# A nanobody on a helix-and-strand face: a study in side-chain replacement

## The target and its site

The target is a DUF4864 domain-containing protein from an Actinomycetes bacterium; the sequence shown may be one domain of it. DUF stands for "domain of unknown function".

Target sequence: MAAALALIILTGCSQGGTFGELADGACTDSQGRLVEEHIGAQISAISREDWESAYSYASSGFREVVTLDQFILVIGTEYQMLITSEAIEFGSCTVDSETITQEVRVTNREIDFQLRYELTYVEQTLGVESALVALADPQVNI

The binder is a nanobody, a single antibody domain that reaches its target mainly through three loops, CDR1, CDR2 and CDR3. Residues are numbered sequentially along each chain shown, not by an antibody scheme.

Starting binder sequence: DVQLVESGGGLVQPGGSLRLSCAASESDFSLYTMAWYRQGPGEQRELVAVILSSGKTIYADSVKGRFTISRDNAKNMVYLLMSNLRPEDTAVYYCNRFGRSPWGQGTQVTVSS

The two are predicted to dock like this:
Amino acid sequence: MAAALALIILTGCSQGGTFGELADGACTDSQGRLVEEHIGAQISAISREDWESAYSYASSGFREVVTLDQFILVIGTEYQMLITSEAIEFGSCTVDSETITQEVRVTNREIDFQLRYELTYVEQTLGVESALVALADPQVNI
Amino acid sequence: DVQLVESGGGLVQPGGSLRLSCAASESDFSLYTMAWYRQGPGEQRELVAVILSSGKTIYADSVKGRFTISRDNAKNMVYLLMSNLRPEDTAVYYCNRFGRSPWGQGTQVTVSS
């Protein structure tokens, strides 16, 4: 009797495209991929100065209290490394009390910036709440 | 788990001044963009002032020239100095990380003759 094969078939119907329930700890592989896709798409929109698209990746809570013009002003003032980003590298992804935290390394003009992205998942929608910037120790070699 | 405690609200006459304080318990405080928001009676919560990690400030048009946001990274504090207060500044004032939705209790400011 192949009861184990039937269970495998049933679990295979859960596509990796579902975000699933938030549980404290490391993100699942599916959550990690969706979070990276979301952040990557927002940074890509920022690098093209497609501000309406970039803003659409922010959470609904963020957009209720921050206008598009305010968003553009803050990015231009504090997050210039995203506008001119040359490379993006994703680190650990964790969940704590419904907040998803994704470590992101952004390379701009041979300087690495460490960012900590915080996201929510509300009504089956990812949204960026914040990105904290720490200047990674720049290599002095030029 | 960031905890933010607002204080310094009260009742003032029009033209008066208040200084609001926000105490944060986060060790990475100096990295955060911080903001003050307010919600008046029957109104949506609105952004009042932002202070970036660089110390640069951004203000809503309605408060420019009257309000000053500042921070003390050594004490993990954010301040809002409100001058020349008007009845329309009456609201509950909230301190939070810029764009973050979960709100604390806030502090009530009432401007009334």

The site on the target joins two surfaces. One is helical and largely greasy, with Phe62, Val65, Leu73, Val74 and Thr77, and carries the acidic Glu78. The other is strand, where Glu118 and Glu129 lie near Leu132 and Ala134.

In the starting model, the binder's CDR3 spans both. Phe98 packs against the target's Phe62, Val66 and Val74, while Arg97 and Arg100 form salt bridges with Glu118. In CDR1, Asp28 pairs with Arg116, Leu31 rests on Ala134 and Tyr32 on Leu132. In CDR2, Leu52 covers Val74, Thr77 and Glu78, and Ser53 and Ser54 hydrogen-bond Glu78. The framework residues Tyr37 and Trp103 pack on Val65.

Structures and outcomes alike are computed, not measured: a structure prediction model judged each interface, and its verdict stands in for binding. Each mutant below is compared with the reference, the best design so far.

## Y32W + T33F + R97H

Effect on predicted affinity, Y32W + T33F + R97H: detrimental. The reference remains the starting design. There, CDR1 residues Tyr32 and Thr33 meet the target's Leu132 and, lightly, Tyr79, while Arg97 in CDR3 pairs with Glu118. The mutant's placement is too uncertain to assign new contacts. Histidine carries a weaker positive charge than arginine, which may leave Glu118 less well matched, but the three edits cannot be separated.

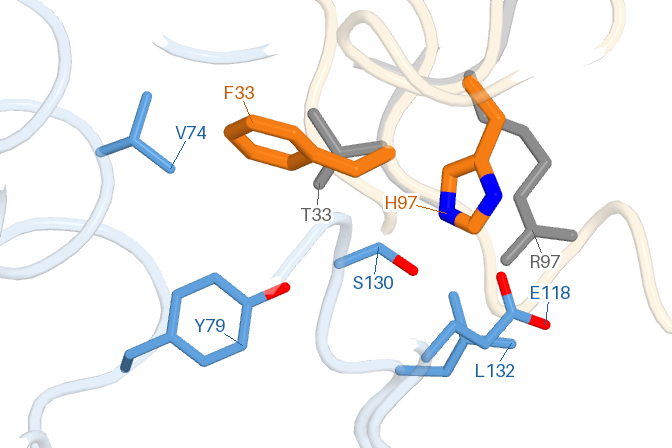
T33F and R97H laid onto the earlier pose, with the old side chains in gray, the new ones in orange and the target's Val74, Tyr79, Glu118, Ser130 and Leu132 in blue. Each close-up shows one of several predicted models, with close polar atoms joined by dashes; the discussion ignores those that don't recur across predictions.

## L52I + F98W + G99L + R100Y

Predicted binding after L52I + F98W + G99L + R100Y is weaker, and the reference stands. Leu52 lies in CDR2 over the target's Val74, Thr77 and Glu78. The other three are neighbors in CDR3: Phe98 among Phe62, Val66 and Val74, Gly99 in light contact with the same helix and Glu129, and Arg100 paired with Glu118. The model finds no dependable position for the mutant. Tryptophan and leucine both add bulk to a closely packed stretch, a plausible source of strain.

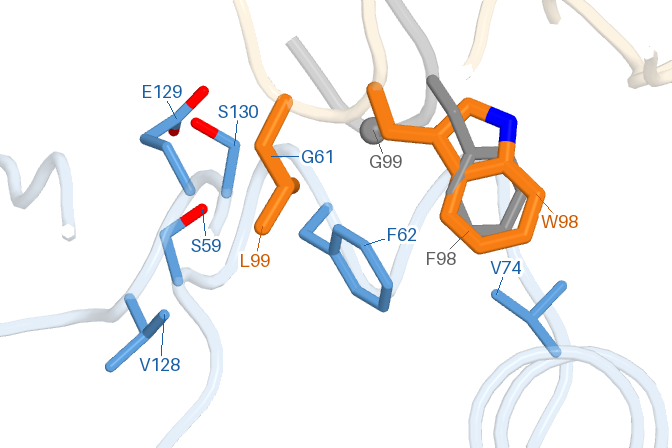
F98W and G99L laid onto the earlier pose, near the target's Ser59, Gly61, Phe62, Val74, Val128, Glu129 and Ser130.

## R97L + F98Y + R100N

The entry for R97L + F98Y + R100N lists its effect on predicted binding as unfavorable. The reference is unchanged. In it, Arg97 and Arg100 flank Phe98 in CDR3 and both form salt bridges with the target's Glu118. Leucine and asparagine are uncharged, so the mutant gives up both charge partners, probably a cost beside an acidic residue. The tyrosine swap happens at the same time, and no trustworthy pose shows what each edit does.

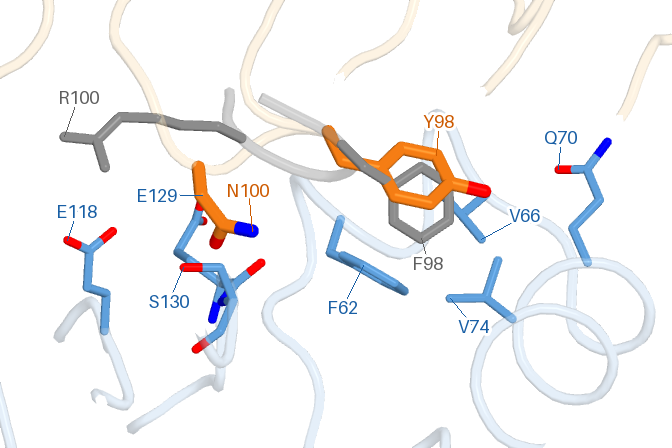
F98Y and R100N laid onto the earlier pose, near the target's Phe62, Val66, Gln70, Val74, Glu118, Glu129 and Ser130.

## F98K + G99V + S101R

The predicted grip of the F98K + G99V + S101R variant on the target loosens, so the reference holds. All three positions are in CDR3. Phe98 fills the greasy patch of Phe62, Val66 and Val74, Gly99 skims the surface beside it, and Ser101 hydrogen-bonds the target's Glu129 through its backbone. The mutant's own contacts cannot be read with confidence. Lysine would bring a charge to a greasy patch, which likely counts against it.

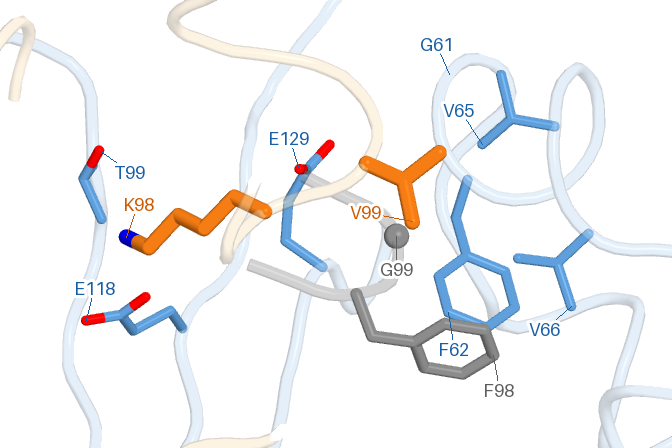
F98K and G99V laid onto the earlier pose, near the target's Gly61, Phe62, Val65, Val66, Thr99, Glu118 and Glu129.

## D28E + L52A + R100H + S101G

The D28E + L52A + R100H + S101G variant of the binder gains affinity by a large predicted margin and becomes the new reference, carrying all four edits. Glu28 in CDR1 keeps the salt bridge with the target's Arg116. In CDR2, Ala52 now packs only on Glu78, and Ser54 loses its hydrogen bonds there.

The larger change is in CDR3. Arg100 had paired with Glu118; His100 instead packs on Gly61, Phe62 and Glu129 and hydrogen-bonds Glu129 through both backbone and side chain. Gly101 keeps only light contact with Glu129. In the framework, Arg45 now packs on Val65 and Leu47 bonds to it backbone to backbone, while Ile58 in CDR2 adds Thr77. Histidine's compact, polar ring may suit the space between Phe62 and Glu129, though the gain belongs to the set.

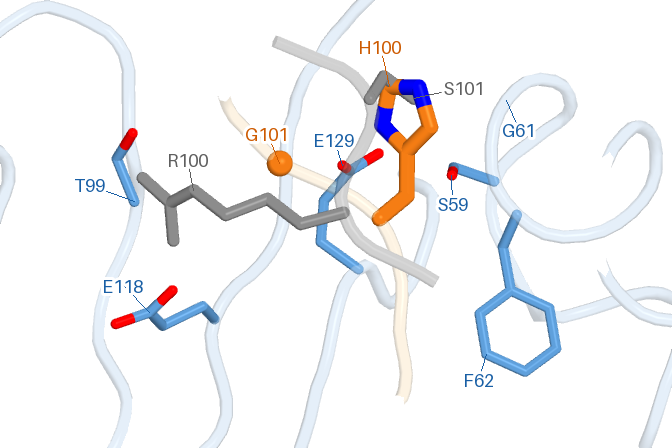
R100H and S101G near the target's Ser59, Gly61, Phe62, Thr99, Glu118 and Glu129.

## L31A + Y32I + R97F

Scored L31A + Y32I + R97F. Predicted verdict: a large loss. The reference keeps its four edits. In CDR1, Leu31 touches the target's Leu132 and Val133 lightly, and Tyr32 packs on Leu132; alanine and isoleucine leave only faint contact. In CDR3, Phe97 packs on Ser130 and Leu132 but gives up Arg97's salt bridge with Glu118. With Arg100 already replaced, that was the reference's remaining salt bridge to Glu118, so its loss may weigh heavily.

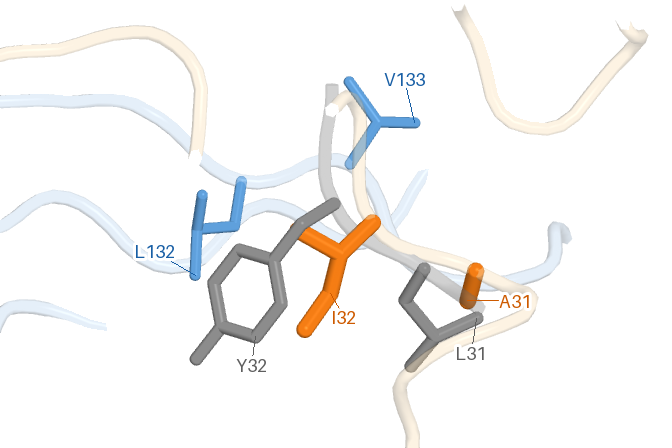
L31A and Y32I near the target's Leu132 and Val133.

## L31F + Y32R + K56L

Effect on predicted affinity, L31F + Y32R + K56L: beneficial. These edits join the earlier four in a new reference. In CDR1, Phe31 packs on the target's Ala134 where Leu31 made only light contact nearby, and Arg32 exchanges Tyr32's packing on Leu132 for a salt bridge with Glu118. In CDR2, position 56 moves from a light touch on Thr77 to one on Glu78.

CDR3 improves without being edited: Arg97 also packs on Ser130, and Phe98's backbone hydrogen-bonds it. A second positive charge near Glu118 is a likely contributor, though no mutant isolates it.

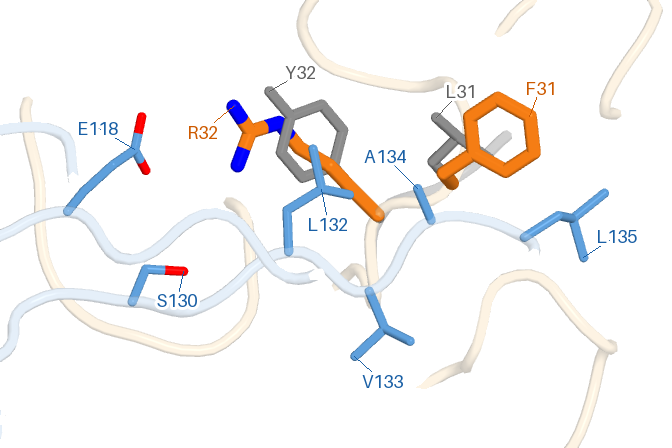
L31F and Y32R near the target's Glu118, Ser130, Leu132, Val133, Ala134 and Leu135.

## F31L + F98Y + G99A + G101R

Predicted binding after F31L + F98Y + G99A + G101R is much weaker, and the seven-edit reference stays. The binder also settles differently on the target. Leu31 leaves Ala134 for a slight contact with Glu49. Tyr98 abandons the patch of Phe62, Val66 and Val74, packing on Ile72 and Gly76 while its side chain hydrogen-bonds the backbone of Ile72 and Leu73. Ala99 packs on Gly76 and Gln80, and Arg101 brushes Arg109. Tyrosine's added hydroxyl may fit poorly in the original greasy patch, but the shift cannot be pinned on one edit.

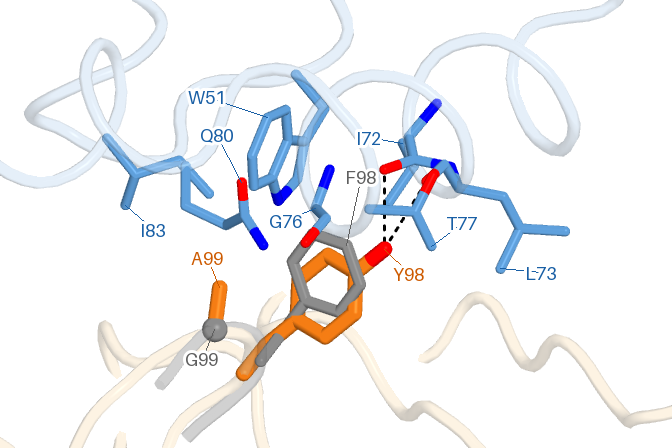
F98Y and G99A, with the old binder laid onto the new pose, near the target's Trp51, Ile72, Leu73, Gly76, Thr77, Gln80 and Ile83.

## F31P + R32Y + G99M

The entry for F31P + R32Y + G99M lists its effect on predicted binding as strongly unfavorable. The reference is retained. Its Phe31 packs on the target's Ala134, Arg32 pairs with Glu118, and Gly99 lies lightly against Phe62, Val65, Glu129 and Ser130. The model cannot place this mutant reliably. Tyrosine at 32, the starting residue, removes a positive charge facing Glu118, a probable cost alongside the changes at 31 and 99.

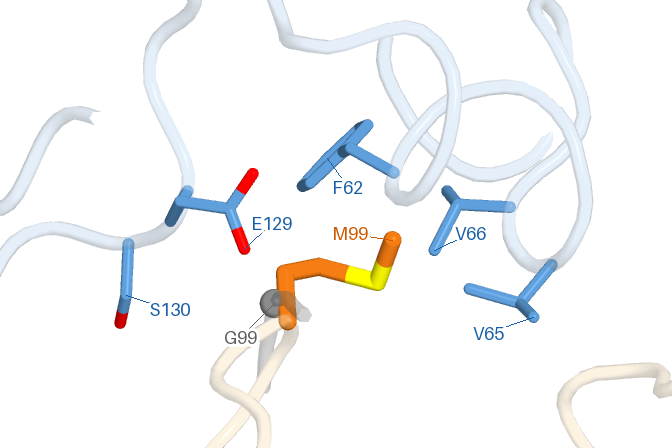
G99M laid onto the earlier pose, near the target's Phe62, Val65, Val66, Glu129 and Ser130.

## L56V + F98H + G99S

The predicted grip of the L56V + F98H + G99S variant on the target loosens greatly, leaving the reference in place. Leu56 in CDR2 only grazes the target's Glu78. In CDR3, Phe98 does far more, packing on Phe62, Val66 and Val74 and hydrogen-bonding Ser130 through its backbone, with Gly99 in light contact alongside. The new arrangement is unclear. Histidine keeps an aromatic ring but is more polar than phenylalanine, so it probably suits the greasy patch less well.

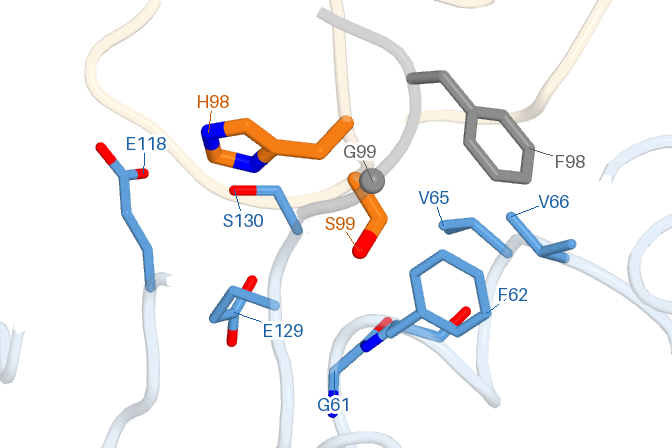
F98H and G99S near the target's Gly61, Phe62, Val65, Val66, Glu118, Glu129 and Ser130.

## F31S + R32Y + H100K

The F31S + R32Y + H100K variant of the binder loses affinity, by a wide predicted margin. The reference is not replaced. The edits touch three established contacts: Phe31 on the target's Ala134, Arg32 with Glu118, and His100 against Gly61, Phe62 and Glu129, with hydrogen bonds to the last. No firm pose shows what takes their place. Serine lacks phenylalanine's greasy bulk, so packing at Ala134 likely suffers; the shares of the other two edits are unknown.

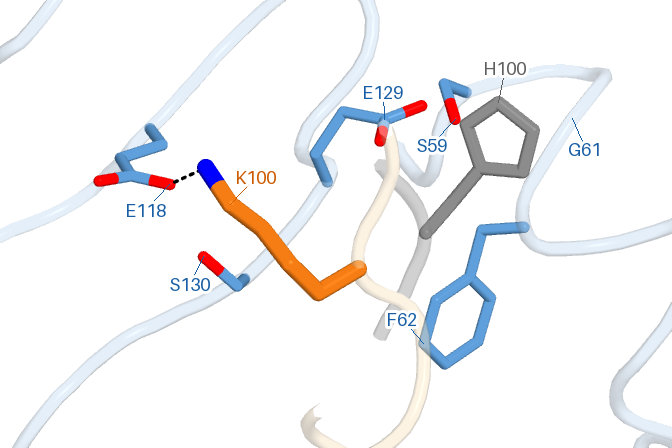
H100K near the target's Ser59, Gly61, Phe62, Glu118, Glu129 and Ser130.

## A52T + I58R + R97M + H100Y

Scored A52T + I58R + R97M + H100Y. Predicted verdict: a large loss, with the reference unchanged. In CDR2, Ala52 packs on the target's Glu78 and Ile58 on Leu73, Val74 and Thr77. In CDR3, Arg97 pairs with Glu118 and His100 holds Glu129. The mutant's position is unresolved. Arginine at 58 puts charge and length where a greasy side chain had been packing, a likely burden, though three other contacts are altered too.

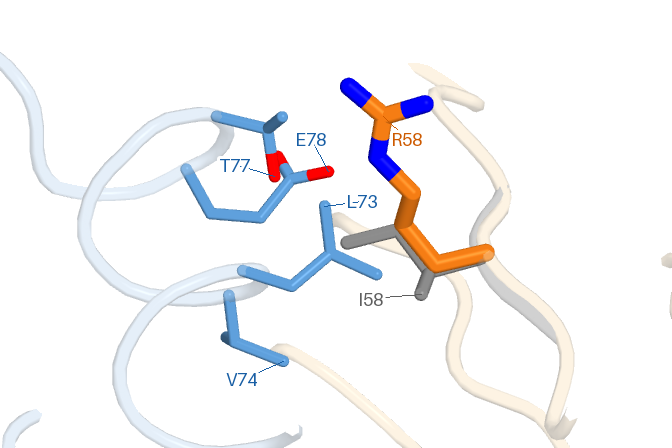
I58R laid onto the earlier pose, near the target's Leu73, Val74, Thr77 and Glu78.

## T33G + A52L + F98L

Effect on predicted affinity, T33G + A52L + F98L: strongly detrimental. The reference carries on. Thr33 in CDR1 makes slight contact with the target's Tyr79, Ala52 packs on Glu78, and Phe98 occupies the patch of Phe62, Val66 and Val74. The A52L edit restores the starting residue. Contacts in the mutant are too doubtful to list. Leucine at 98 is greasy but lacks an aromatic ring, so it may fill the patch less completely.

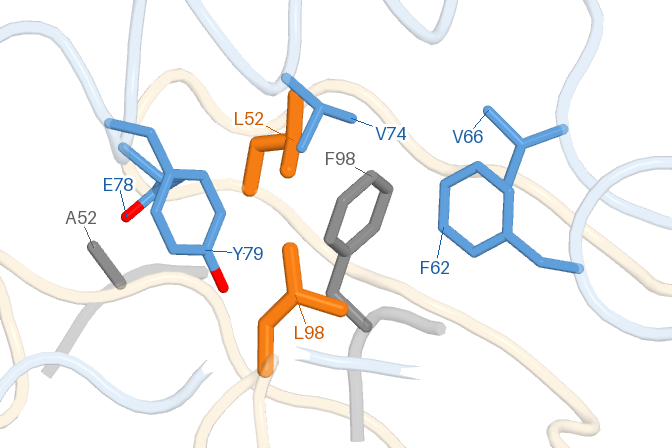
F98L and A52L near the target's Phe62, Val66, Val74, Glu78 and Tyr79.

## S30Q + R97Y + F98R

Predicted binding after S30Q + R97Y + F98R is far weaker, and the reference survives. Ser30 in CDR1 has no steady contact with the target. The CDR3 pair matters more on paper: Arg97 forms a salt bridge with Glu118 and packs on Ser130, while Phe98 fills the greasy patch. Here the positive charge moves from 97 to 98, plausibly leaving Glu118 short of a partner and the patch with an ill-suited one. The model offers no secure pose to test this.

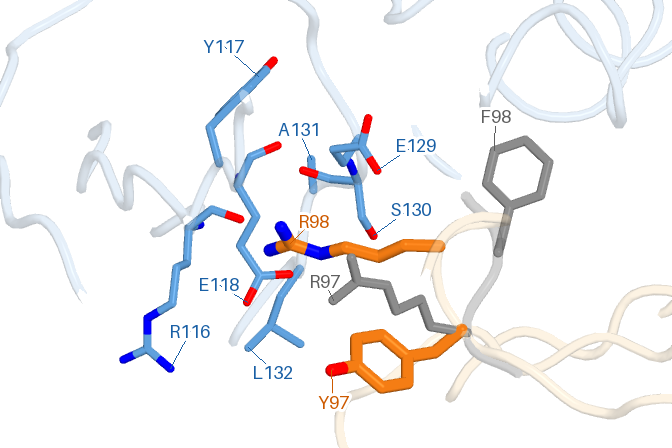
F98R and R97Y laid onto the earlier pose, near the target's Arg116, Tyr117, Glu118, Glu129, Ser130, Ala131 and Leu132.

## S30Y + R32K + R97Q + H100T

The entry for S30Y + R32K + R97Q + H100T lists its effect on predicted binding as strongly unfavorable. The reference stays put. This time the altered contacts can be followed. Tyr30 finds no steady partner, as Ser30 had none. Lys32 packs on the target's Leu132 instead of pairing with Glu118, and Gln97 touches Glu118, Ser130 and Leu132 only lightly. Thr100 still packs on Phe62 and Glu129 but loses the hydrogen bonds to Glu129, and Phe98's backbone lets go of Ser130. Losing both salt bridges to Glu118 probably accounts for part of the drop.

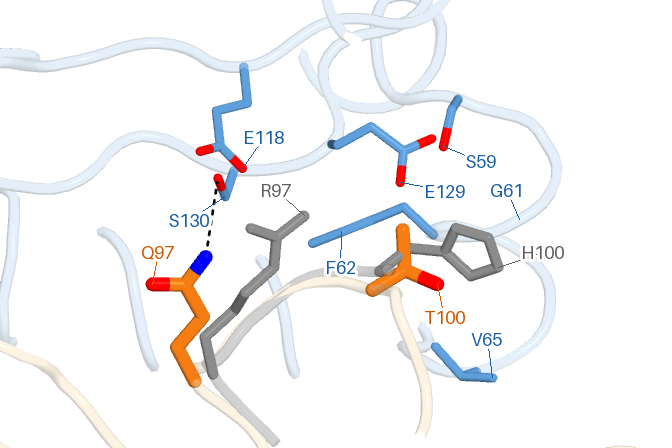
H100T and R97Q near the target's Ser59, Gly61, Phe62, Val65, Glu118, Glu129 and Ser130.

## L56V + R97G + F98H

The predicted grip of the L56V + R97G + F98H variant on the target loosens severely, and the reference is kept. Leu56 contributes only a light touch on the target's Glu78, whereas Arg97 and Phe98 hold Glu118 and the greasy patch. Where the mutant sits is uncertain. Glycine has no side chain with which to pair with Glu118, a likely loss that comes together with the more polar histidine at 98.

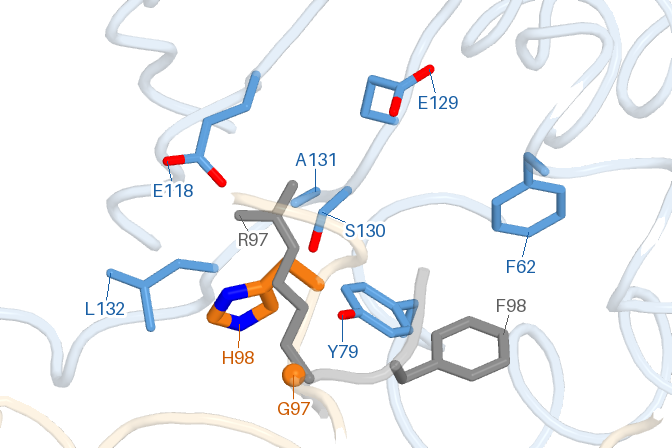
F98H and R97G laid onto the earlier pose, near the target's Phe62, Tyr79, Glu118, Glu129, Ser130, Ala131 and Leu132.

## A52L + R97K + F98L

The A52L + R97K + F98L variant of the binder loses affinity, again heavily by prediction. The reference is untouched. Ala52 packs on the target's Glu78, Arg97 pairs with Glu118, and Phe98 covers Phe62, Val66 and Val74. Lysine preserves the positive charge at 97, so loss of charge does not explain the result. With no reliable pose, the contacts leave the cause open among the three edits.

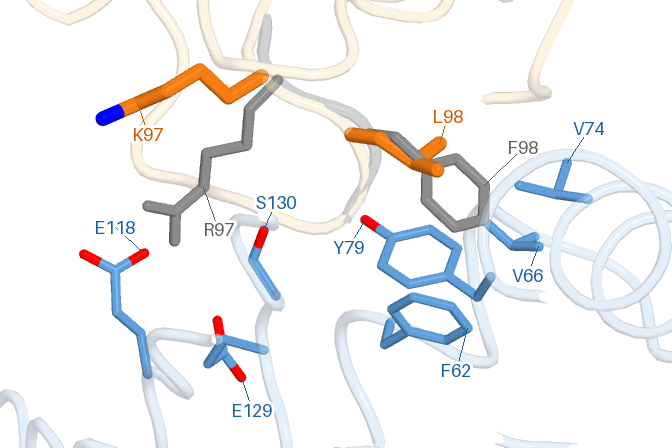
F98L and R97K laid onto the earlier pose, near the target's Phe62, Val66, Val74, Tyr79, Glu118, Glu129 and Ser130.

## A52I + R97G + F98T + G99L

Scored A52I + R97G + F98T + G99L. Predicted verdict: a large loss, and the reference holds. Ala52 sits on the target's Glu78; Arg97, Phe98 and Gly99 form the run of CDR3 that meets Glu118, the greasy patch and Glu129. The mutant has no well-defined placement. Threonine is smaller and more polar than phenylalanine, so it probably covers Phe62, Val66 and Val74 poorly, but the neighboring edits could matter as much.

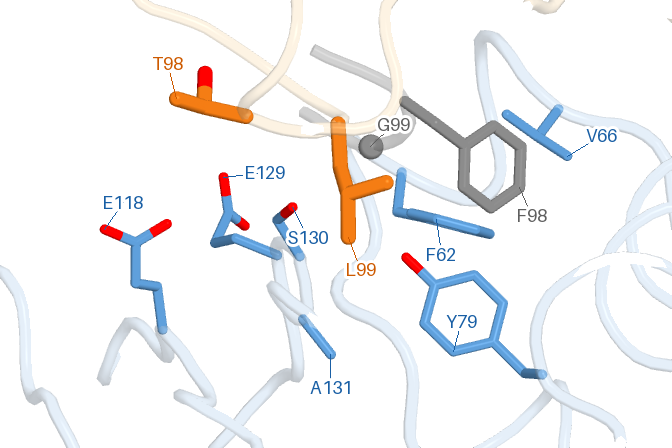
F98T and G99L laid onto the earlier pose, near the target's Phe62, Val66, Tyr79, Glu118, Glu129, Ser130 and Ala131.

## The best design

The overall best is the seven-edit reference: D28E, L31F, Y32R, L52A, K56L, R100H and S101G. It is predicted to bind far better than the starting design, with moderate confidence in its interface. Whether it binds in reality is unknown.

Final binder sequence: DVQLVESGGGLVQPGGSLRLSCAASESEFSFRTMAWYRQGPGEQRELVAVIASSGLTIYADSVKGRFTISRDNAKNMVYLLMSNLRPEDTAVYYCNRFGHGPWGQGTQVTVSS

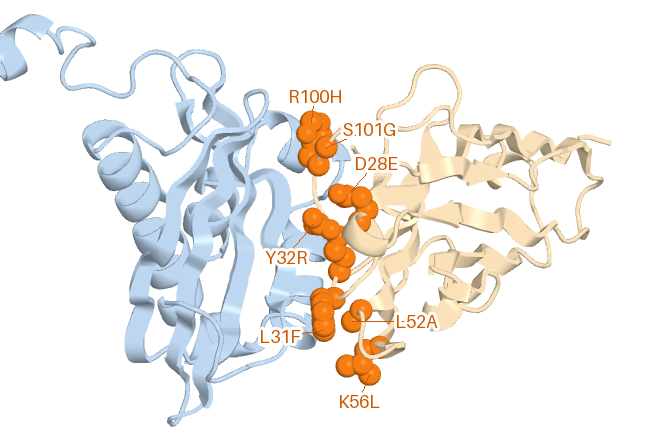
The whole final complex, with the target in pale blue, the binder in pale orange and the side chains that differ from the start as orange spheres.

## What this target wants from a binder

The predictions favor a greasy aromatic anchor, a positive charge for Glu118 and a compact partner for Glu129. Because every mutant combined several edits, these are patterns, not isolated effects.

Phenylalanine at binder position 98 fills the patch formed by the target's Phe62, Val66 and Val74. Every mutant that replaced it, whether with a larger, smaller, polar or charged residue, scored worse. Gly99 beside it is also best left alone: no substitution there accompanied a gain.

Arginine is favored at 97 and 32, where both pair with Glu118. Lysine appeared once at each position, each time in a losing combination, so positive charge alone may not be enough. At 100, histidine is the best residue seen, packing by Phe62 and hydrogen-bonding Glu129; arginine, tyrosine, asparagine, lysine and threonine all belonged to weaker-scoring designs. Glycine at 101 came with a gain, and arginine there only with losses.

On the CDR1 side, phenylalanine at 31 packs on Ala134 and is favored over the leucine, alanine, proline and serine tried. In CDR2, alanine at 52 is favored over leucine, isoleucine and threonine, while Ile58 suits Leu73, Val74 and Thr77; its one replacement, arginine, was in a losing set. Position 56 makes only light contact, so its preference for leucine is less certain.

Tyr37, Arg45 and Leu47 gather around Val65 in the final model. They were never varied, so keeping them is prudent, not proven necessary. The main things to avoid are polar or charged residues at 98, added bulk at 99, and any change that leaves Glu118 without its arginines.